# Edits to a minibinder against a DUF2132 domain-containing protein

The target is a DUF2132 domain-containing protein.

Target sequence: MSSIQPNNPLHGKTLEMILTELVNRFGWEELGYQIRINCFISNPSIKSSLTFLRKTPWARQKVEELYIKKIKA

Starting binder sequence: GPSDEELKEIFTRVAREVADKYGREVLREGKPLKTAAAEVFVYVMNKENVEVDDEELDDEIDDIILDILREALRRLAAQ

All structures and binding effects here are computed estimates that await testing by experiment.

## Round 1: E25Q

E25Q removes a negative charge from binder helix 1, where E25 has no consistent contact with the target. According to the prediction, the edit makes the binder much worse at holding the target, and the starting design is kept. Q25 also lacks a lasting contact, while binder E51 gains a salt bridge to target K47. These contacts do not explain the loss.

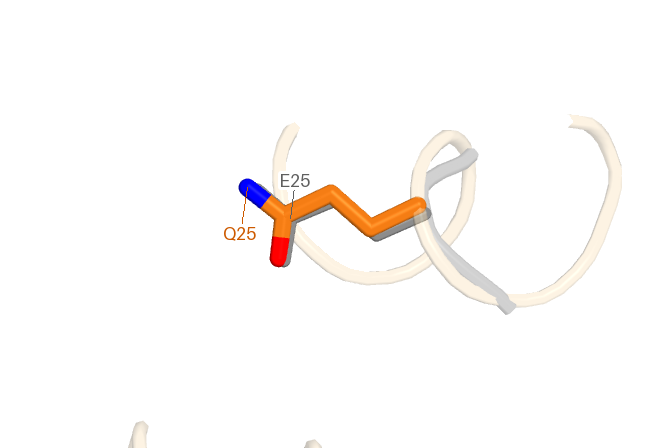
Binder edit E25Q, with the old side chain gray and the new one orange; target residues, blue in other close-ups, are too distant to be drawn. Dashes in these pictures mark polar contacts in a single prediction; the text counts only contacts that most of the models share.

## Round 2: N46D+E51Q

N46D+E51Q adds a negative charge in binder helix 2, where N46 grazes target N43 and S48, and removes one from a loop, where E51 rests against target K47. For this binder, the pair is predicted to hinder binding severely and is dropped. The variant cannot be placed reliably on the target. Moving the charge may be unfavorable, but the two effects cannot be separated.

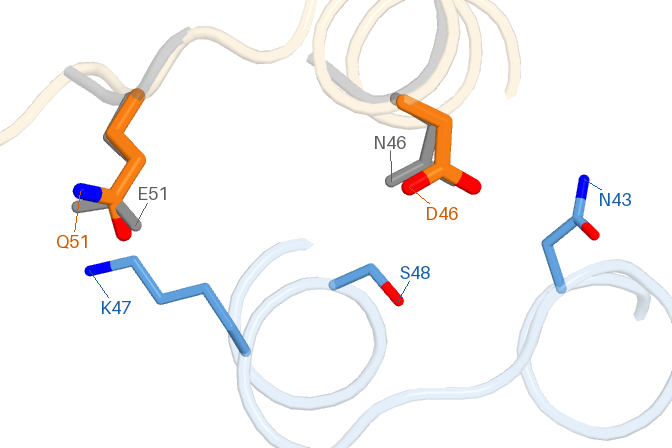
Binder edits N46D+E51Q with target N43, K47 and S48.

## Round 3: K31M+F41Y

K31M+F41Y changes binder K31, a loop residue with no persistent target contact, and F41, which lies against target T51 and K55 from helix 2. Adding the pair should make binding tighter, and this variant becomes the best design so far.

M31 stays out of the interface, Y41 keeps the same partners, and binder E51 gains a salt bridge to target K47. Tyrosine preserves the ring and adds a hydroxyl, which may suit its polar neighbors, but neither edit can be credited alone. The same bridge appears in round 1, so it does not guarantee a gain.

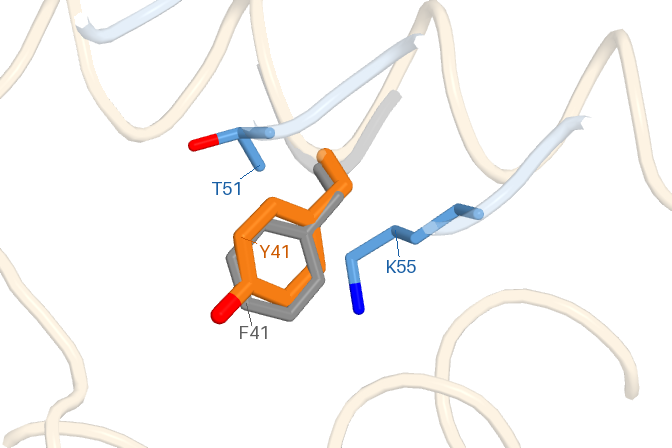
Binder edit F41Y with target T51 and K55.

## Round 4: A38V+M45K

A38V+M45K alters binder helix 2, where A38 sits against target F52 and K55, and M45 against target K47, S48 and T51. In this variant, the predicted hold on the target is much weaker than in the best design so far, and neither edit is kept. No dependable binding arrangement emerges. Branched valine may crowd a tight spot, the new lysine may repel target K47, or both.

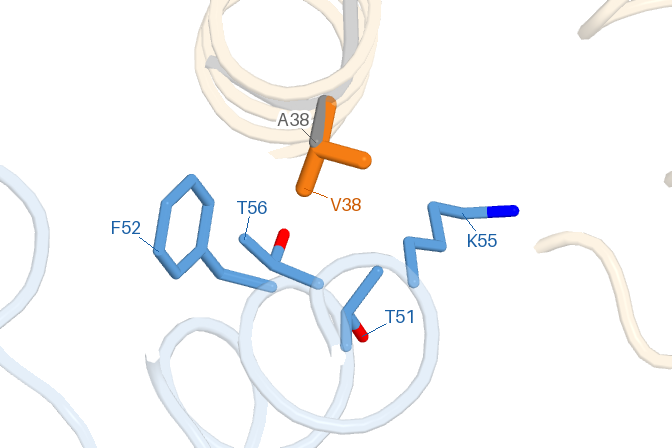
Binder edit A38V, overlaid on the earlier design's pose, with target T51, F52, K55 and T56.

## Round 5: E51K+D62E

E51K+D62E reverses the charge of binder loop residue E51, which pairs with target K47, and lengthens D62 in helix 3, which pairs with target K55. According to the prediction, the edits make the binder worse at holding the target, so both are discarded.

E62 retains its salt bridge. K51 still touches target K47 but cannot form one, and binder T35 loses its packing against target W58. Putting like charges together is a plausible cause, although D62E may contribute.

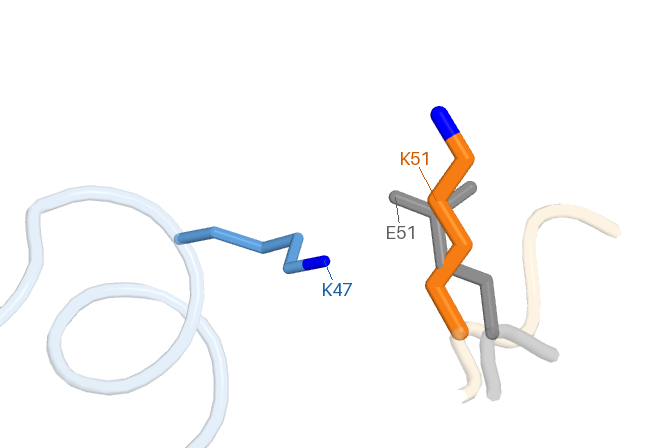
Binder edit E51K with target K47.

## Round 6: E39R

E39R replaces a glutamate in binder helix 2 that leans on target F52. For this binder, the edit is expected to hinder binding greatly and is not retained. The bound position becomes uncertain, leaving no new contacts to read. A long, positive side chain may be hard to accommodate here, perhaps because target R36 is nearby.

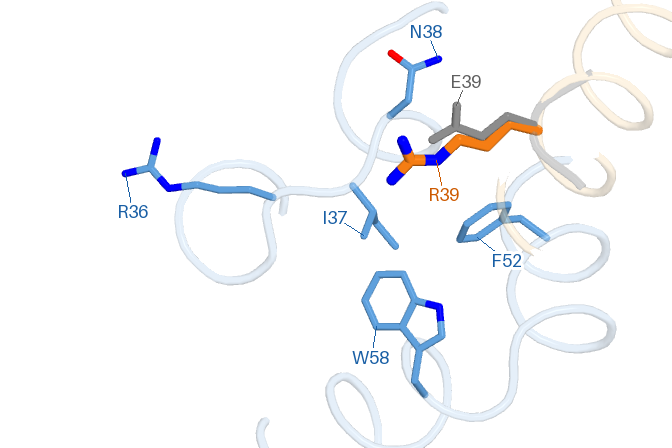
Binder edit E39R, overlaid on the earlier design's pose, with target R36, I37, N38, F52 and W58.

## Round 7: E39Q+Y41F

E39Q+Y41F neutralizes binder E39, beside target F52, and removes the hydroxyl from Y41, beside target T51 and K55. Adding these helix 2 edits should make binding weaker, so the best design so far stands. Both new residues keep the same partners, and the contacts offer no explanation. The charge, the hydroxyl or both may matter in ways that packing does not show.

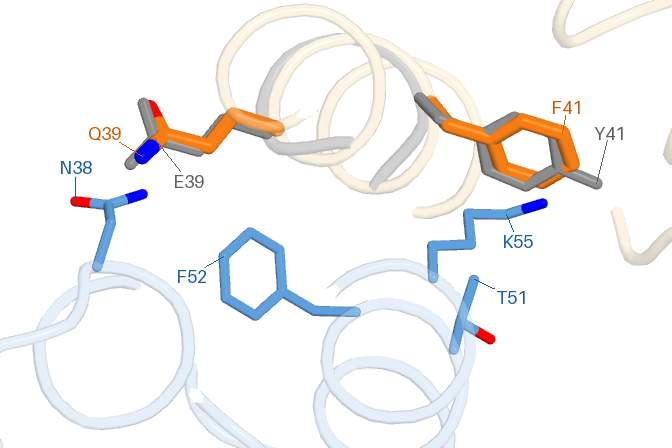
Binder edits E39Q+Y41F with target N38, T51, F52 and K55.

## Round 8: E51P

E51P puts proline in the binder loop, replacing the glutamate that lies along target K47 and forms a salt bridge with it. In the E51P variant, the modelled hold on the target is weaker, and the edit is set aside. P51 only brushes target K47. Loss of the charge pair and most of the packing is the likely cost, and proline may also constrain the loop.

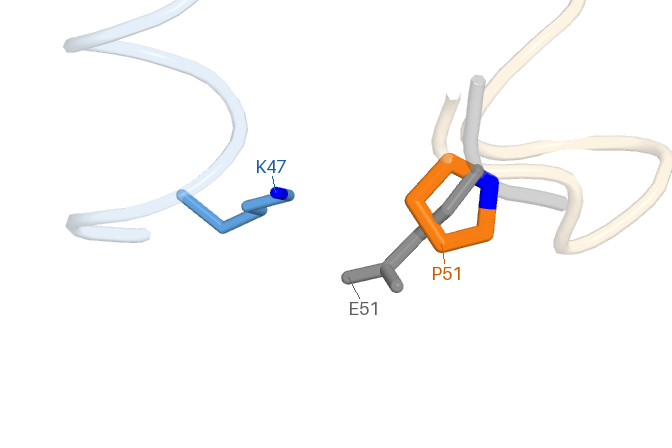
Binder edit E51P with target K47.

## Round 9: T35N+N46Y

T35N+N46Y changes binder helix 2. T35 packs against target F52 and W58 and hydrogen bonds to W58, while N46 skims target N43 and S48. For this binder, the pair is computed to hinder binding heavily and is dropped.

N35 has only glancing contact with target F52 and T56, whereas Y46 packs against target N43 and hydrogen bonds to it. Losing the link to W58 may outweigh that new contact, although the tyrosine could carry its own cost.

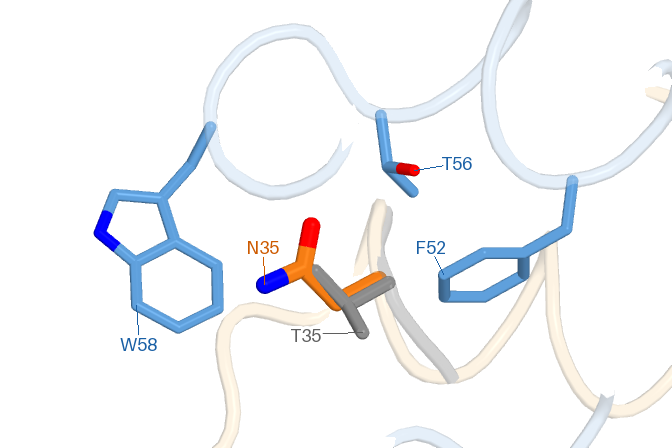
Binder edit T35N with target F52, T56 and W58.

## Round 10: N46F

N46F places an aromatic ring in binder helix 2, where N46 lightly touches target N43 and S48. Adding it should make binding weaker, and N46 stays. F46 does pack against target N43, so closer contact need not be favorable. A large nonpolar ring probably suits this polar part of the target poorly.

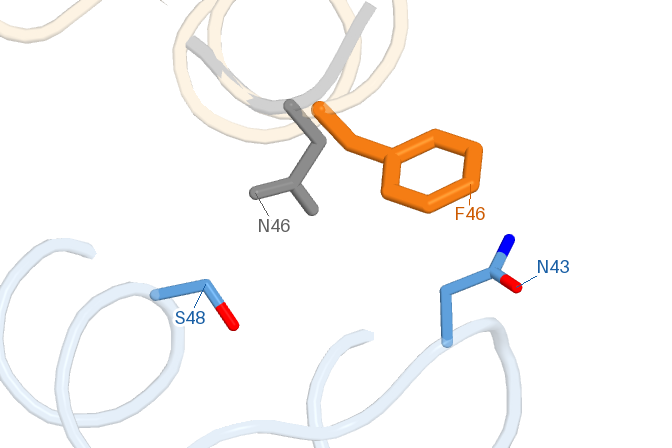
Binder edit N46F with target N43 and S48.

## Round 11: E39D

E39D shortens the acidic side chain in binder helix 2 that rests on target F52. According to the prediction, the edit makes the binder better at holding the target, and it joins K31M+F41Y in the best design so far.

D39 keeps the contact with F52 and now also packs against target N38 and hydrogen bonds to it. Aspartate carries the same charge on a shorter, less flexible side chain, which seems to position the carboxylate well for that bond.

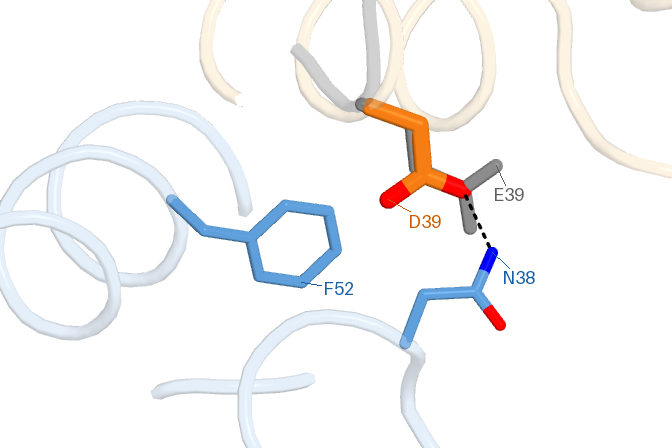
Binder edit E39D with target N38 and F52.

## Round 12: A38L

A38L enlarges the alanine in binder helix 2 that nestles against target F52 and K55. In this variant, the predicted hold on the target is far weaker, so alanine is kept. The complex can no longer be modelled with confidence. The space probably admits little more than a methyl group, which also fits the valine-containing variant of round 4.

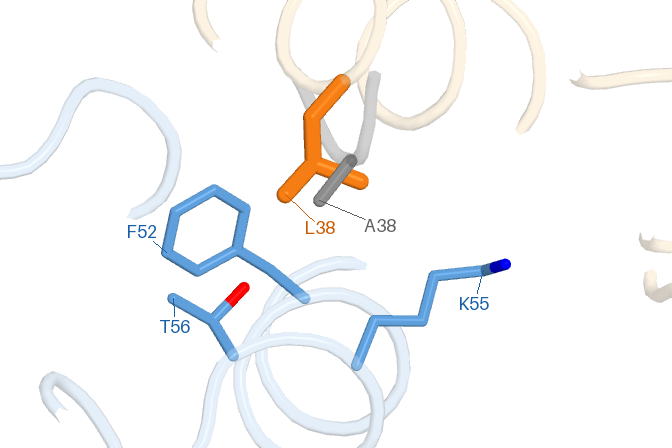
Binder edit A38L with target F52, K55 and T56.

## Round 13: E51L

E51L substitutes a nonpolar side chain for the binder loop glutamate that packs and pairs with target K47. For this binder, the edit is predicted to hinder binding and is not carried forward. L51 preserves the packing but loses the salt bridge, suggesting that the negative charge contributes something beyond simple contact.

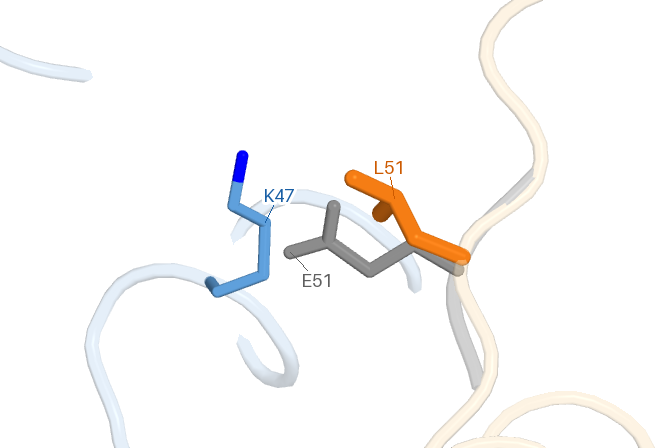
Binder edit E51L with target K47.

## Round 14: D39L

D39L replaces the aspartate in binder helix 2 that touches target N38 and F52 and hydrogen bonds to N38. Adding this edit should make binding much weaker, and D39 remains. No trustworthy placement is found for the variant. Leucine might seem a natural partner for F52, but its side chain has neither charge nor hydrogen-bonding ability, which probably accounts for the loss.

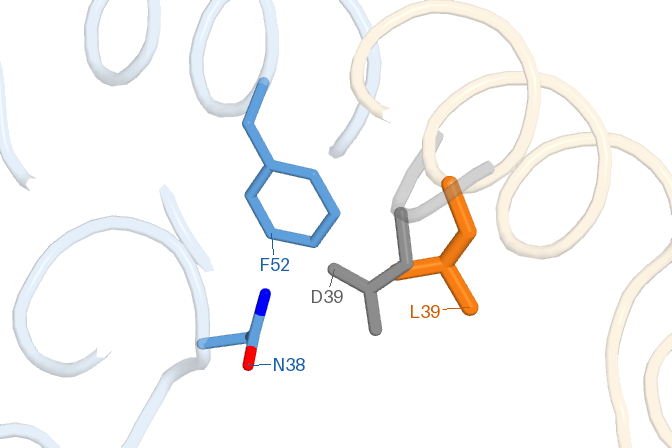
Binder edit D39L with target N38 and F52.

## Round 15: Y41S+V42A

Y41S+V42A shrinks neighboring residues in binder helix 2. Y41 covers target T51 and K55, and V42 fits against target S48, T51 and F52. According to the prediction, the pair makes the binder far worse at holding the target, and it is discarded. The binding geometry is unresolved. Together the edits likely remove too much of the surface that meets the target helix.

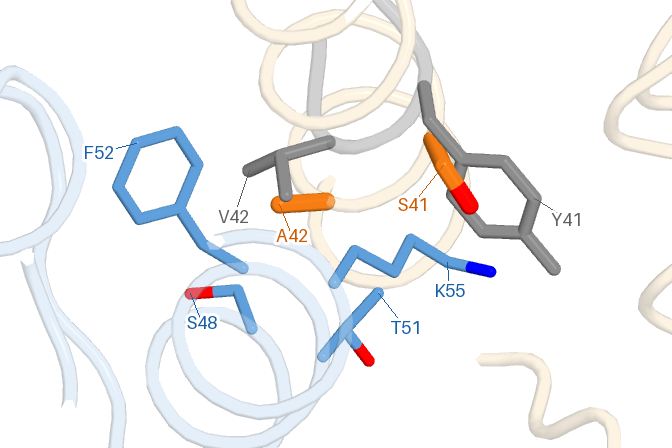
Binder edits Y41S+V42A with target S48, T51, F52 and K55.

## Round 16: M45E+D58P

M45E+D58P changes binder M45, which contacts target T51 from helix 2, and D58, which forms a salt bridge to target K55 from helix 3. In this variant, the computed hold on the target is much weaker, and neither edit is kept.

The prediction gives no reliable complex. Proline removes the charge needed for the bridge and may distort helix 3, while glutamate puts a charge at a packing position. Either could be responsible.

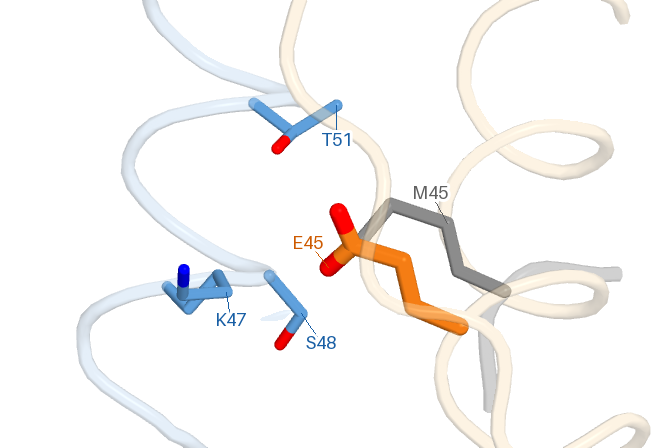
Binder edit M45E, overlaid on the earlier design's pose, with target K47, S48 and T51.

## Round 17: K34E+E51D

K34E+E51D reverses the charge of binder K34, which grazes target K55 from helix 2, and shortens loop residue E51, the salt-bridge partner of target K47. For this binder, the pair is predicted to be roughly binding-neutral, and the best design so far is unchanged.

E34 brushes target T56, and D51 touches target K47 without a salt bridge. Keeping a negative charge near that lysine may suffice, or the two edits may offset each other.

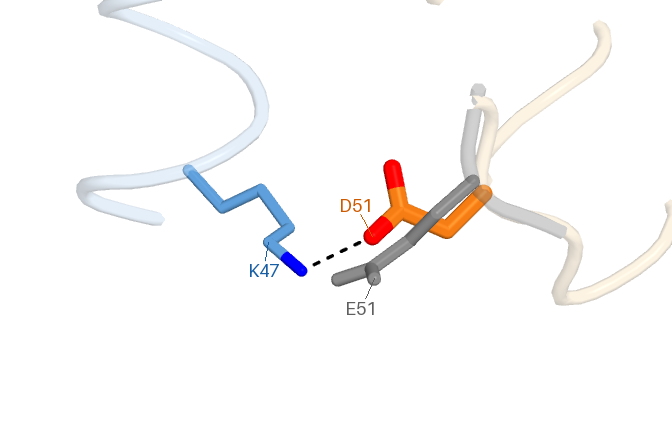
Binder edit E51D with target K47.

## Round 18: V42R

V42R introduces arginine in binder helix 2, where valine meets target S48, T51 and F52. Adding it should make binding far weaker, so V42 stays. The variant has no well-defined position on the target. Arginine is probably too long for this site, and burying its charge would be costly.

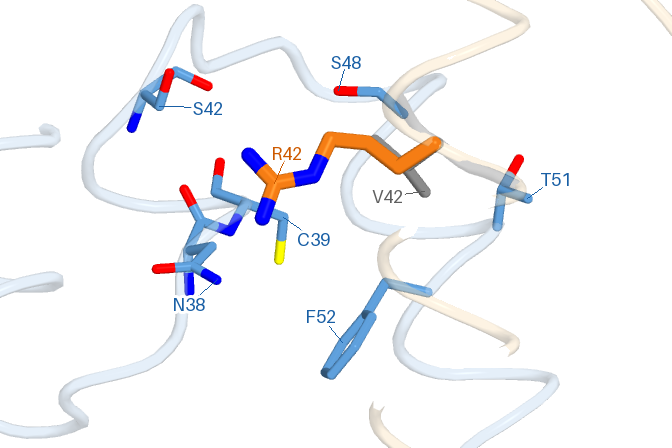
Binder edit V42R, overlaid on the earlier design's pose, with target N38, C39, S42, S48, T51 and F52.

## Round 19: L27E+V42A

L27E+V42A adds a charge at binder L27, a helix 1 residue without stable target contact, and trims V42, which lies against target S48, T51 and F52. According to the prediction, the pair makes the binder much worse at holding the target, and it is dropped.

A42 reaches only target S48, E27 stays off the interface, and binder N46 gains a hydrogen bond to the backbone of target N43. Lost packing against T51 and F52 is a likely cause, though L27E could also unsettle the binder's own fold.

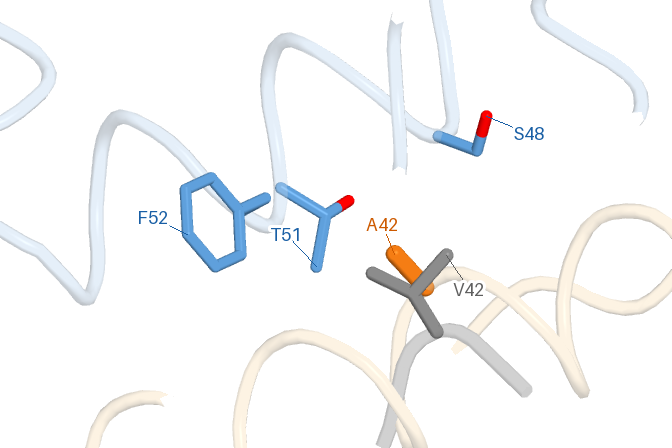
Binder edit V42A with target S48, T51 and F52.

## The final design and what the predictions favor

The best design overall carries K31M+E39D+F41Y and is predicted to bind far better than the starting design, with a confidently modelled interface.

Final binder sequence: GPSDEELKEIFTRVAREVADKYGREVLREGMPLKTAAADVYVYVMNKENVEVDDEELDDEIDDIILDILREALRRLAAQ

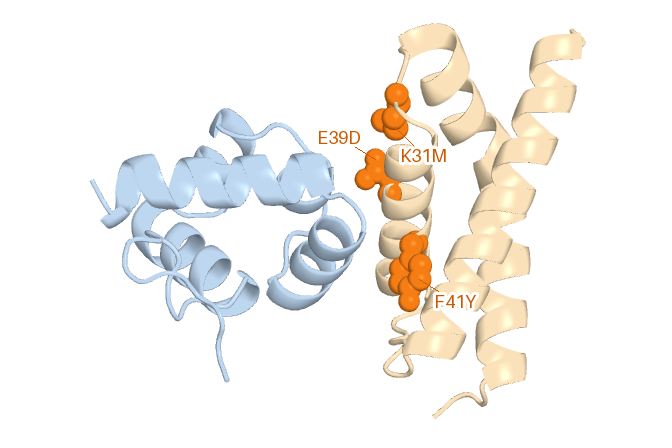
The whole final complex, with the target pale blue, the binder pale orange and the side chains that differ from the start shown as orange spheres.

The predictions favor a binder whose helix 2 fits closely against target S48, T51, F52 and K55. The preferred binder residues are a very small one at position 38, an aromatic at 41 (tyrosine in the best design) and a compact nonpolar one such as valine at 42. Binder M45 adds packing against target T51, although its replacements are tested only alongside other edits.

Around this patch, the predictions favor well-placed polar groups. The clearest case is aspartate at binder position 39, which hydrogen bonds to target N38 while touching F52. An acidic residue is preferred at binder position 51, beside target K47. The best design also keeps the hydrogen bond from binder T35 to target W58 and the salt bridges from binder D58 and D62 to target K55, though no round isolates their contributions.

The predictions disfavor added bulk at binder position 38, arginine or leucine at 39, arginine at 42, an aromatic ring at 46 and loss of the negative charge at 51. Paired edits also argue, less directly, against shrinking positions 41 and 42, charging position 45 or placing proline in helix 3.